Researcher: This site on ADP-ribose pyrophosphatase from Methylococcaceae mixes acidic side chains and arginines with exposed prolines, leucines and a tryptophan. How does a minibinder cover the greasy parts without stranding the charges?

The target is: MQEIQMDNKGPSAPPIPAVGVGGLIFNDQGHVLLIARRNPPRAGEWHIPGGRLEPGETLAACCSREIWEETGIRAIPESIVAVADRQIDGFHYVIIDFMAALSENEDGAAPCPGSDALDAGWFDPEHLDELPLVEGLEEVIAAGKRLRNGKNKGLSLDSHHSWLYA

The starting binder is: MVKFTVEEYPKYRFYIFDFGNVLIILFVYPPDESKEGERKALLFIYLIDENGRARIVKRVKFWIDEEELEELIKFFKSI

Computed backbone of the complex, before any changes:
Amino acid sequence: MQEIQMDNKGPSAPPIPAVGVGGLIFNDQGHVLLIARRNPPRAGEWHIPGGRLEPGETLAACCSREIWEETGIRAIPESIVAVADRQIDGFHYVIIDFMAALSENEDGAAPCPGSDALDAGWFDPEHLDELPLVEGLEEVIAAGKRLRNGKNKGLSLDSHHSWLYA
Amino acid sequence: MVKFTVEEYPKYRFYIFDFGNVLIILFVYPPDESKEGERKALLFIYLIDENGRARIVKRVKFWIDEEELEELIKFFKSI
Repeated sequence: MQEIQMDNKGPSAPPIPAVGVGGLIFNDQGHVLLIARRNPPRAGEWHIPGGRLEPGETLAACCSREIWEETGIRAIPESIVAVADRQIDGFHYVIIDFMAALSENEDGAAPCPGSDALDAGWFDPEHLDELPLVEGLEEVIAAGKRLRNGKNKGLSLDSHHSWLYA
Repeated sequence: MVKFTVEEYPKYRFYIFDFGNVLIILFVYPPDESKEGERKALLFIYLIDENGRARIVKRVKFWIDEEELEELIKFFKSI
């Protein structure tokens, strides 16, 4: 029979993976929509709008819903720009980041941070050193710039609800 | 009375000063050799209304040494 010292320094069980969805949006000036996280851990850190996929929700619907809830901006995902596997702060996320386009009547719209955000705004991607960015965000923004400039395609939605390389 | 929290990460350290109606968050980066060991600091000040909604008041980037950082933290803990 093994006696195990069960103090508070023992290893914890690995977290159950969750699906996160983010929306990368550039406006007509080439500025990116970012929000500051309200809730701990990492309160005040900046990232693209996004959140946890809910049961019964498609990835695209989650993307549009989270952008609206966190910023009041209406946008439609057009392609997947990144898939990230993150284990941060005791959480495990598979993160699907979309490139999303503003809906036609959203030109010039100022974001309104939702209750789960401290702040929201349009930021020049060339001057992000003024914001404490979530790890990996700069790479996602760079990938989005390549998509926006037509240098890459992303994964696009097919008729079977799959996101495929075009 | 202020709630003071410190969170440590490889990328930076967070200092959070929560006064209920005001939230101050200070991010401090590792020492930078090109700045003789000073650290980049990012300071955010939010007002929190009765419904818990936040409004940004100030976003400031600056460089700080260890002595100045200790004084700044002490100041925020004292207000």

Modeller: It lays a beta sheet across them. All structures and outcomes here are computed by a structural model, so they are plausible but unverified by measurement.

Researcher: True or false: p.Tyr12Phe, p.Phe27Trp and p.Leu42Gln together would boost the binder's predicted affinity.

Modeller: False; it falls sharply, and no reliable pose emerges. These positions, on neighbouring strands, all touched target Pro132. The trial removes the hydroxyl of Tyr12, which hydrogen-bonded to target Glu45, enlarges a ring and makes a greasy contact polar. Any could be responsible.

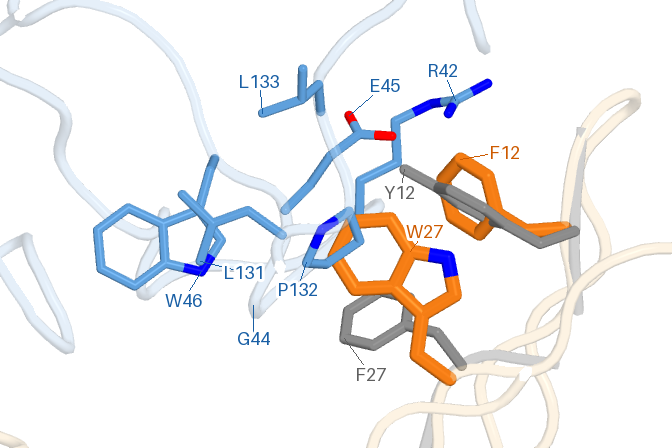
Mutations p.Phe27Trp and p.Tyr12Phe overlaid on the earlier pose near target Glu45 and Pro132, with old side chains gray, new ones orange and target residues blue. Each close-up shows one of several predicted models, with close polar atoms joined by dashes; the text counts only contacts that most of the models share.

Researcher: What's the verdict on p.Glu7Phe, p.Phe44Trp, p.Ala54Leu and p.Arg59Phe?

Modeller: Unfavourable, with much weaker predicted binding and no dependable pose. Phenylalanines cannot reproduce Glu7's hydrogen bond to the target's Arg42 backbone or Arg59's salt bridge with target Asp119. The other mutations add bulk beside target Trp46 and Leu118, possibly crowding them.

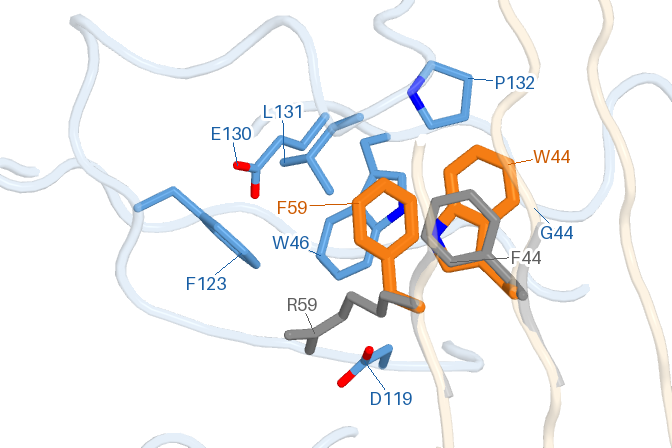
Mutations p.Phe44Trp and p.Arg59Phe overlaid on the earlier pose near target Trp46, Asp119 and Pro132.

Researcher: If the binder carried p.Glu7Asp, p.Phe14Leu, p.Phe44Tyr and p.Gly52Ser, would binding get stronger?

Modeller: No, it is predicted to weaken. The shorter Asp7 loses its hold on target Arg42, and Leu14 no longer reaches target Glu45. Tyr44 hydrogen-bonds to the target's Glu130 backbone but leaves Trp46 and Leu131. Ser52 keeps the backbone bond to target Arg38. The lost contacts probably outweigh the gains.

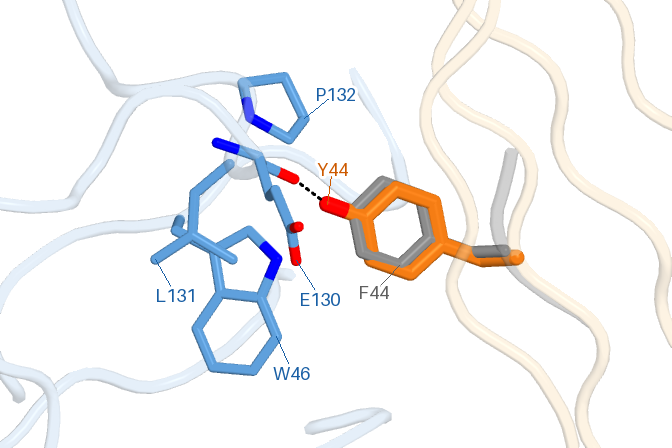
Mutation p.Phe44Tyr with target Trp46, Glu130, Leu131 and Pro132.

Researcher: True or false: p.Phe14Trp, p.Phe27Glu, p.Ala54Val and p.Ile56Leu would raise affinity.

Modeller: False; predicted affinity drops steeply, leaving the pose uncertain. Phe27, in the central strand, covered target Gly44, Glu45 and Pro132. Glutamate there would trade a flat nonpolar face for a charge beside another acid. That is a plausible cause, though the accompanying mutations may contribute.

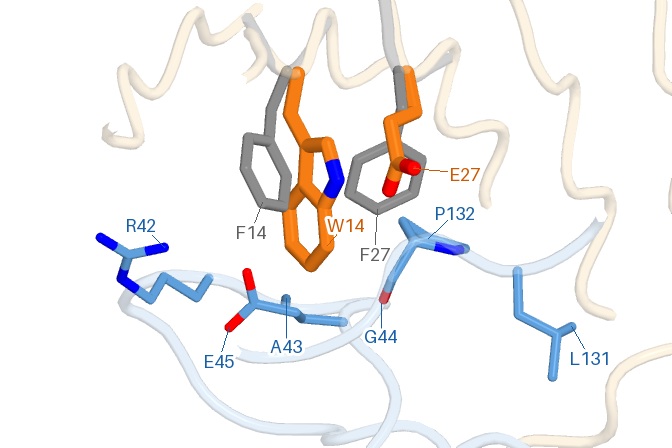
Mutations p.Phe27Glu and p.Phe14Trp overlaid on the earlier pose near target Arg42, Glu45 and Pro132.

Researcher: What's the verdict on p.Leu23Arg alone?

Modeller: Strongly unfavourable in the prediction, with no trustworthy pose. Leu23, in the third strand, rested against target Leu118. Arginine probably spoils that hydrophobic pairing, since its charge is costly to shield from water and target Arg38 lies nearby.

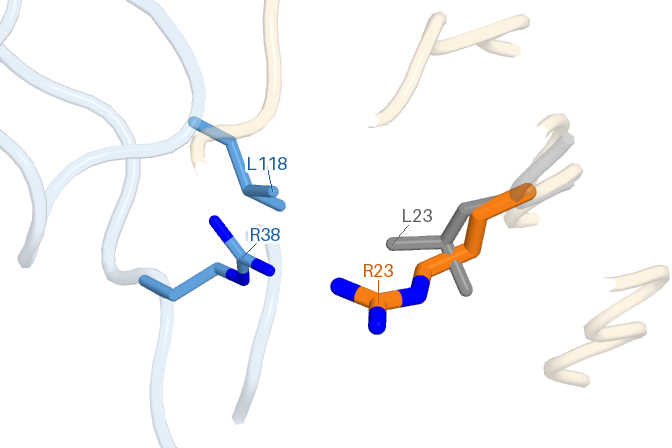
Mutation p.Leu23Arg overlaid on the earlier pose near target Arg38 and Leu118.

Researcher: With only p.Phe44Met, would binding strengthen?

Modeller: No, modelled binding is far weaker, and the binder finds no convincing placement. Phe44, in the fourth strand, lay against target Trp46, Leu131 and Pro132. Methionine is also hydrophobic, so this patch seems to need the shape and rigidity of the phenyl ring.

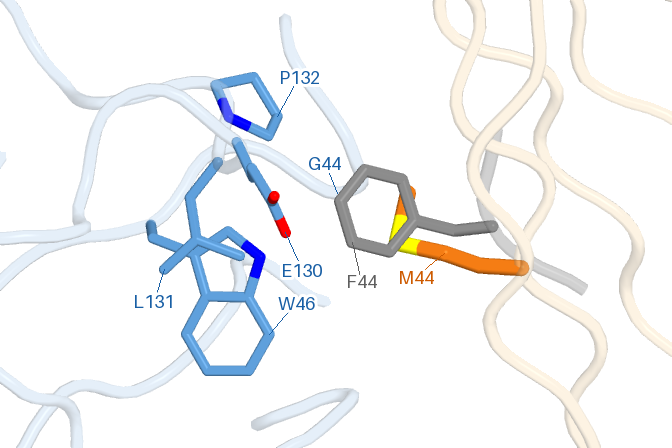
Mutation p.Phe44Met with target Trp46, Leu131 and Pro132.

Researcher: True or false: p.Ile56Arg would boost affinity.

Modeller: True, predicted affinity goes up, and this becomes the current lead. Ile56, in the fifth strand, offered target Asp119 only a nonpolar surface. Arginine keeps that contact and adds a salt bridge, which likely explains the gain. Binder Tyr46 now hydrogen-bonds to Asp119 too, while binder Arg59 switches from Asp119 to target Glu130.

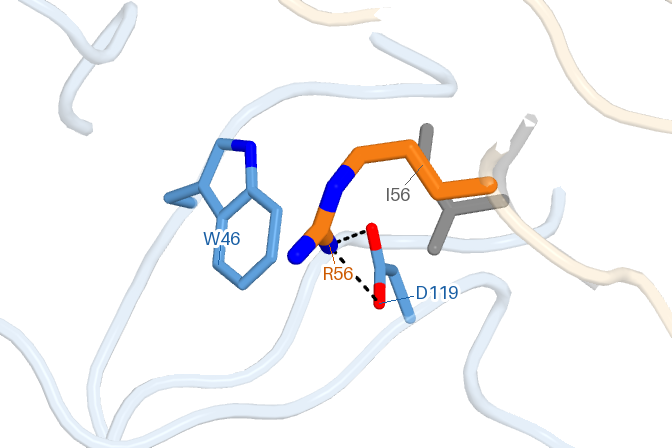
Mutation p.Ile56Arg with target Trp46 and Asp119.

Researcher: Building on that, what's the verdict on p.Phe27His, p.Leu42Phe and p.Ala54Pro?

Modeller: Unfavourable, with much weaker predicted binding. His27 adds a hydrogen bond to the target's Ala43 backbone, Phe42 keeps leucine's partners and Pro54 meets target Leu118. However, binder Tyr12 loses target Glu45 and Pro132, and binder Lys11 loses the target's Leu133 backbone. Disturbing that edge may be the cost.

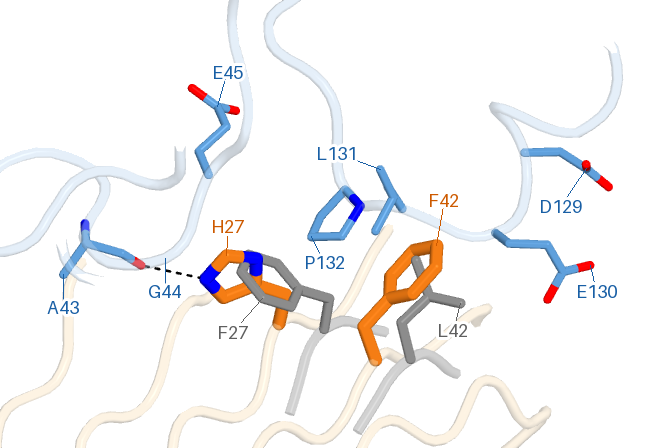
Mutations p.Phe27His and p.Leu42Phe with target Ala43, Glu45, Glu130 and Pro132.

Researcher: Would p.Glu7Arg, p.Lys11Phe, p.Leu42Phe and p.Tyr46Arg make the current lead bind more tightly?

Modeller: No, it is expected to bind far more weakly, and the pose is unresolved. Tyr46 both covered target Leu118 and hydrogen-bonded to Asp119, a double role that arginine may fill poorly. Arg7 also puts a positive charge where glutamate held target Arg42. The individual effects can't be separated.

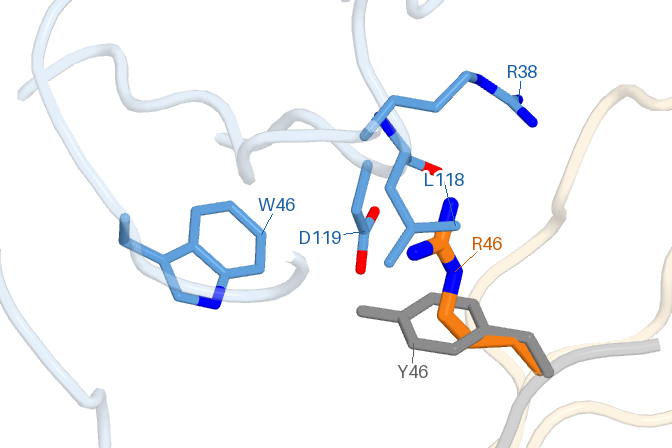
Mutation p.Tyr46Arg overlaid on the earlier pose near target Arg38, Leu118 and Asp119.

Researcher: True or false: p.Ile16Leu, p.Phe44Lys, p.Arg53His and p.Arg59His would improve affinity.

Modeller: False; predicted affinity falls a long way, with no credible pose. The histidines replace arginines that bonded to the target's Pro113 backbone and Glu130, while Ile16 only grazed target Ala43. Lys44 is a likely culprit, since even methionine could not replace that ring.

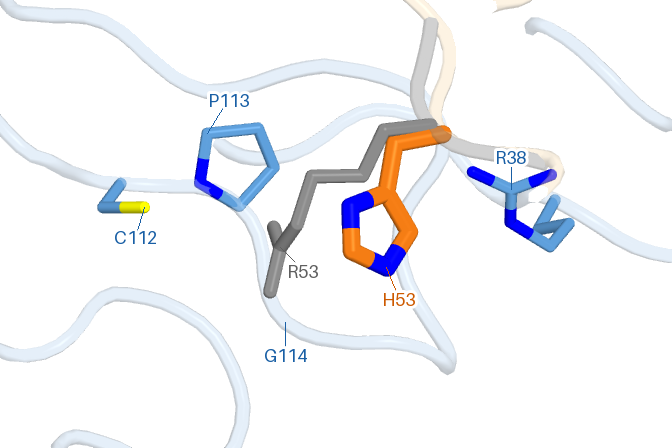
Mutation p.Arg53His overlaid on the earlier pose near target Arg38 and Pro113.

Researcher: What's the verdict on p.Val6Ile, p.Tyr12Lys and p.Leu42Phe?

Modeller: Favourable: predicted binding improves, making this the current lead. In the second strand, Tyr12 hydrogen-bonded to target Glu45. Lys12 forms salt bridges with Glu45 and Glu135 and bonds to the Leu133 backbone, though it approaches the target's positive Arg42. Phe42 still covers target Glu130, Leu131 and Pro132, and Ile6 makes no lasting contact. Charge pairing looks the likeliest benefit, but this trial doesn't isolate it.

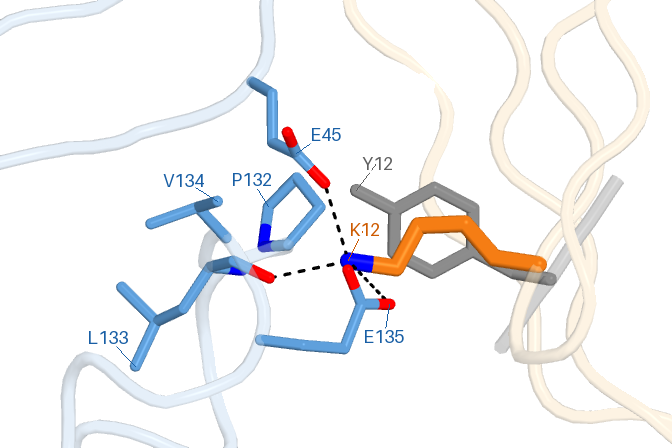
Mutation p.Tyr12Lys with target Glu45, Leu133 and Glu135.

Researcher: If that binder carried p.Tyr9Phe, p.Ile16Phe, p.Phe27Ser and p.Phe42Thr, would binding get stronger?

Modeller: No, it is predicted to weaken greatly, without a settled pose. Small polar residues replace both Phe27 and Phe42, probably uncovering target Pro132. Position 9, against target Arg42, also loses its hydroxyl, and position 16 grows beside target Ala43.

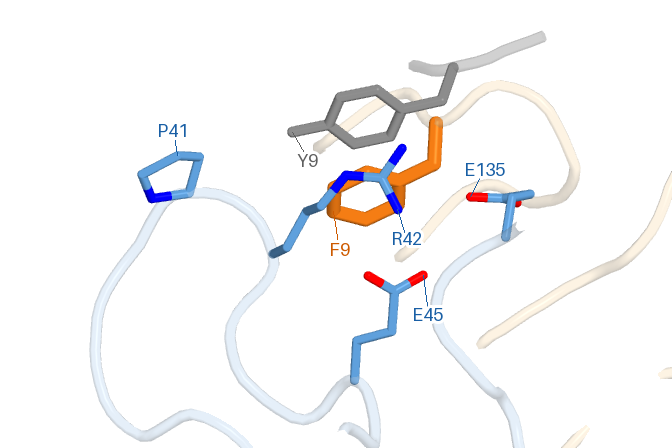
Mutation p.Tyr9Phe overlaid on the earlier pose near target Pro41, Arg42 and Glu45.

Researcher: True or false: p.Lys11Leu, p.Arg53Gln, p.Ala54Ser and p.Arg59Leu would increase affinity.

Modeller: False; modelled affinity goes down. Ser54 gains hydrogen bonds to target Arg38 and the Leu118 backbone, but Leu59 only brushes target Leu131, where arginine sat firmly. Leu11 still touches target Glu135, and position 53 stays marginal. Removing positive charges from a binder facing an acidic site may hurt, but the contacts give no clear answer.

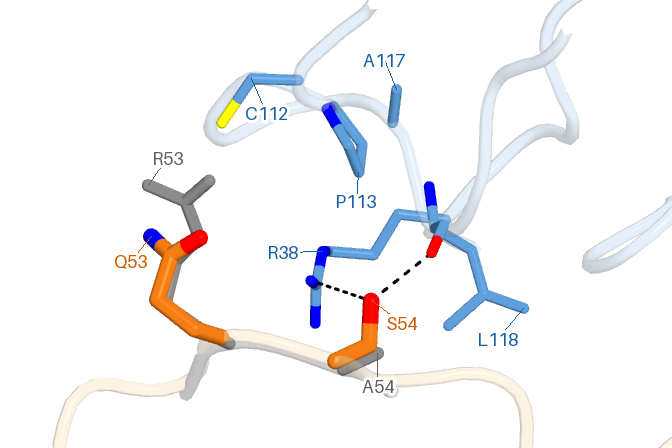
Mutations p.Ala54Ser and p.Arg53Gln with target Arg38, Pro113 and Leu118.

Researcher: What's the verdict on p.Lys11Glu, p.Asn51Lys, p.Ala54Pro and p.Arg59Lys?

Modeller: Favourable, with stronger predicted binding, so this is now the current lead. Glu11, in a loop, gains a salt bridge with target Arg42, although it sits near target Glu45 and Glu135, and binder Lys12 loses its bridge to Glu135. Pro54 extends alanine's contact with target Leu118 to Arg38. Lys59 touches target Glu130 as well as Leu131, while Lys51 has no steady partner. The credit can't be divided.

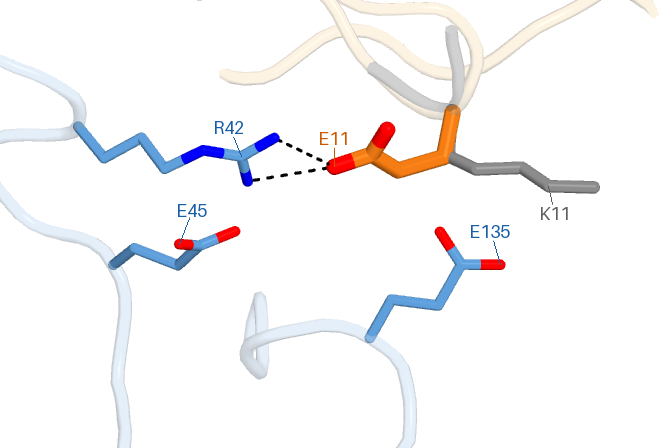
Mutation p.Lys11Glu with target Arg42, Glu45 and Glu135, the old binder overlaid on the new pose.

Researcher: Would restoring tyrosine through p.Lys12Tyr strengthen binding?

Modeller: No, predicted binding becomes much weaker. Tyrosine touches and hydrogen-bonds to target Glu45, but the salt bridge and the bond to the target's Leu133 backbone disappear. This lone mutation shows that lysine matters in this design, perhaps partly because it offsets the charge of binder Glu11 next door.

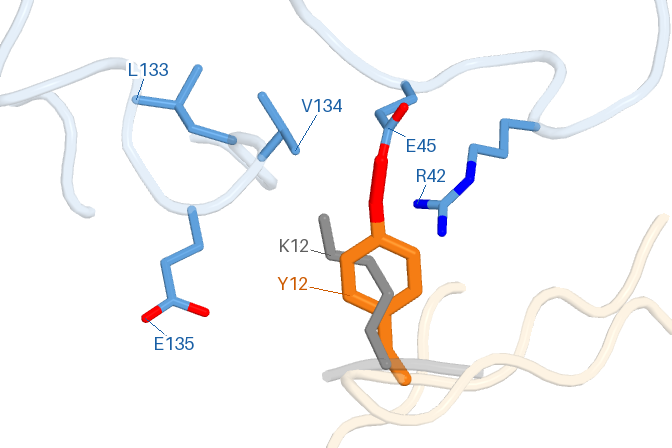
Mutation p.Lys12Tyr with target Arg42, Glu45, Leu133 and Glu135.

Researcher: True or false: p.Ile16Ser, p.Ile25Thr and p.Pro54Phe would boost the current lead's affinity.

Modeller: False; predicted affinity declines sharply. Phe54 keeps proline's partners, but Ser16 and Thr25 give up light contacts around target Ala43. Binder Phe14 also loses target Arg42 and Glu45, and binder Leu23 loses target Leu118. The isoleucines may have supported those neighbours, or the larger Phe54 may shift the sheet.

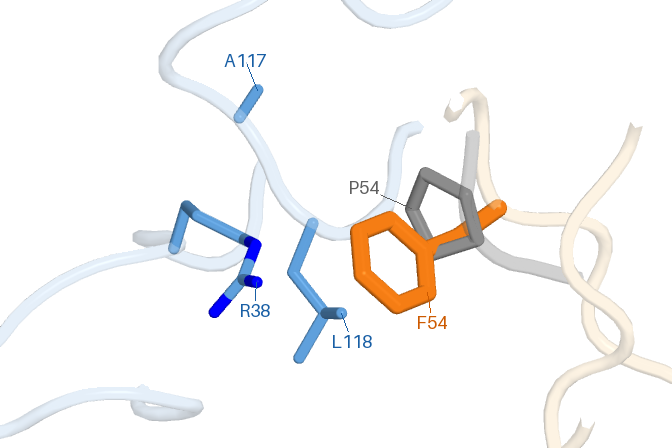
Mutation p.Pro54Phe with target Arg38, Ala117 and Leu118.

Researcher: Which design comes out best overall?

Modeller: The one carrying p.Val6Ile, p.Lys11Glu, p.Tyr12Lys, p.Leu42Phe, p.Asn51Lys, p.Ala54Pro, p.Ile56Arg and p.Arg59Lys. It is predicted to bind far better than the starting binder, with a confidently modelled interface.

Its sequence is: MVKFTIEEYPEKRFYIFDFGNVLIILFVYPPDESKEGERKAFLFIYLIDEKGRPRRVKKVKFWIDEEELEELIKFFKSI

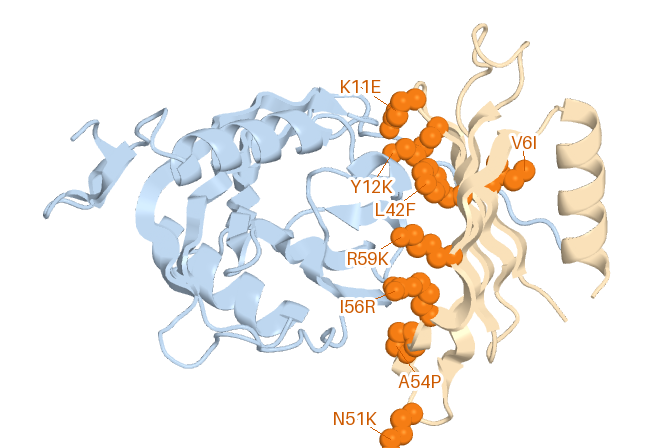
The whole final complex, with the target pale blue, the binder pale orange and side chains that differ from the start as orange spheres.

Researcher: So what does this target want from a binder?

Modeller: The predictions favour a nonpolar centre bordered by matched charges. Binder Phe27, Phe42 and Phe44 cover target Pro132, with Phe44 also meeting Trp46. Binder Leu23, Tyr46 and Pro54 surround target Leu118. Around them, binder Lys12 pairs with target Glu45, Arg56 with Asp119, and Lys61 with Asp129 and Glu130, while binder Glu7, Tyr9, Glu11 and Phe14 engage target Arg42.

Single mutations give the firmest support: phenylalanine at 44, leucine at 23, arginine at 56 and, beside Glu11, lysine at 12. The predictions argue against burying a charge at 23 or swapping the ring at 44 for a flexible chain. More tentatively, they disfavour replacing Phe27, shrinking Ile16 and Ile25, or trading nonpolar contact for an extra hydrogen bond.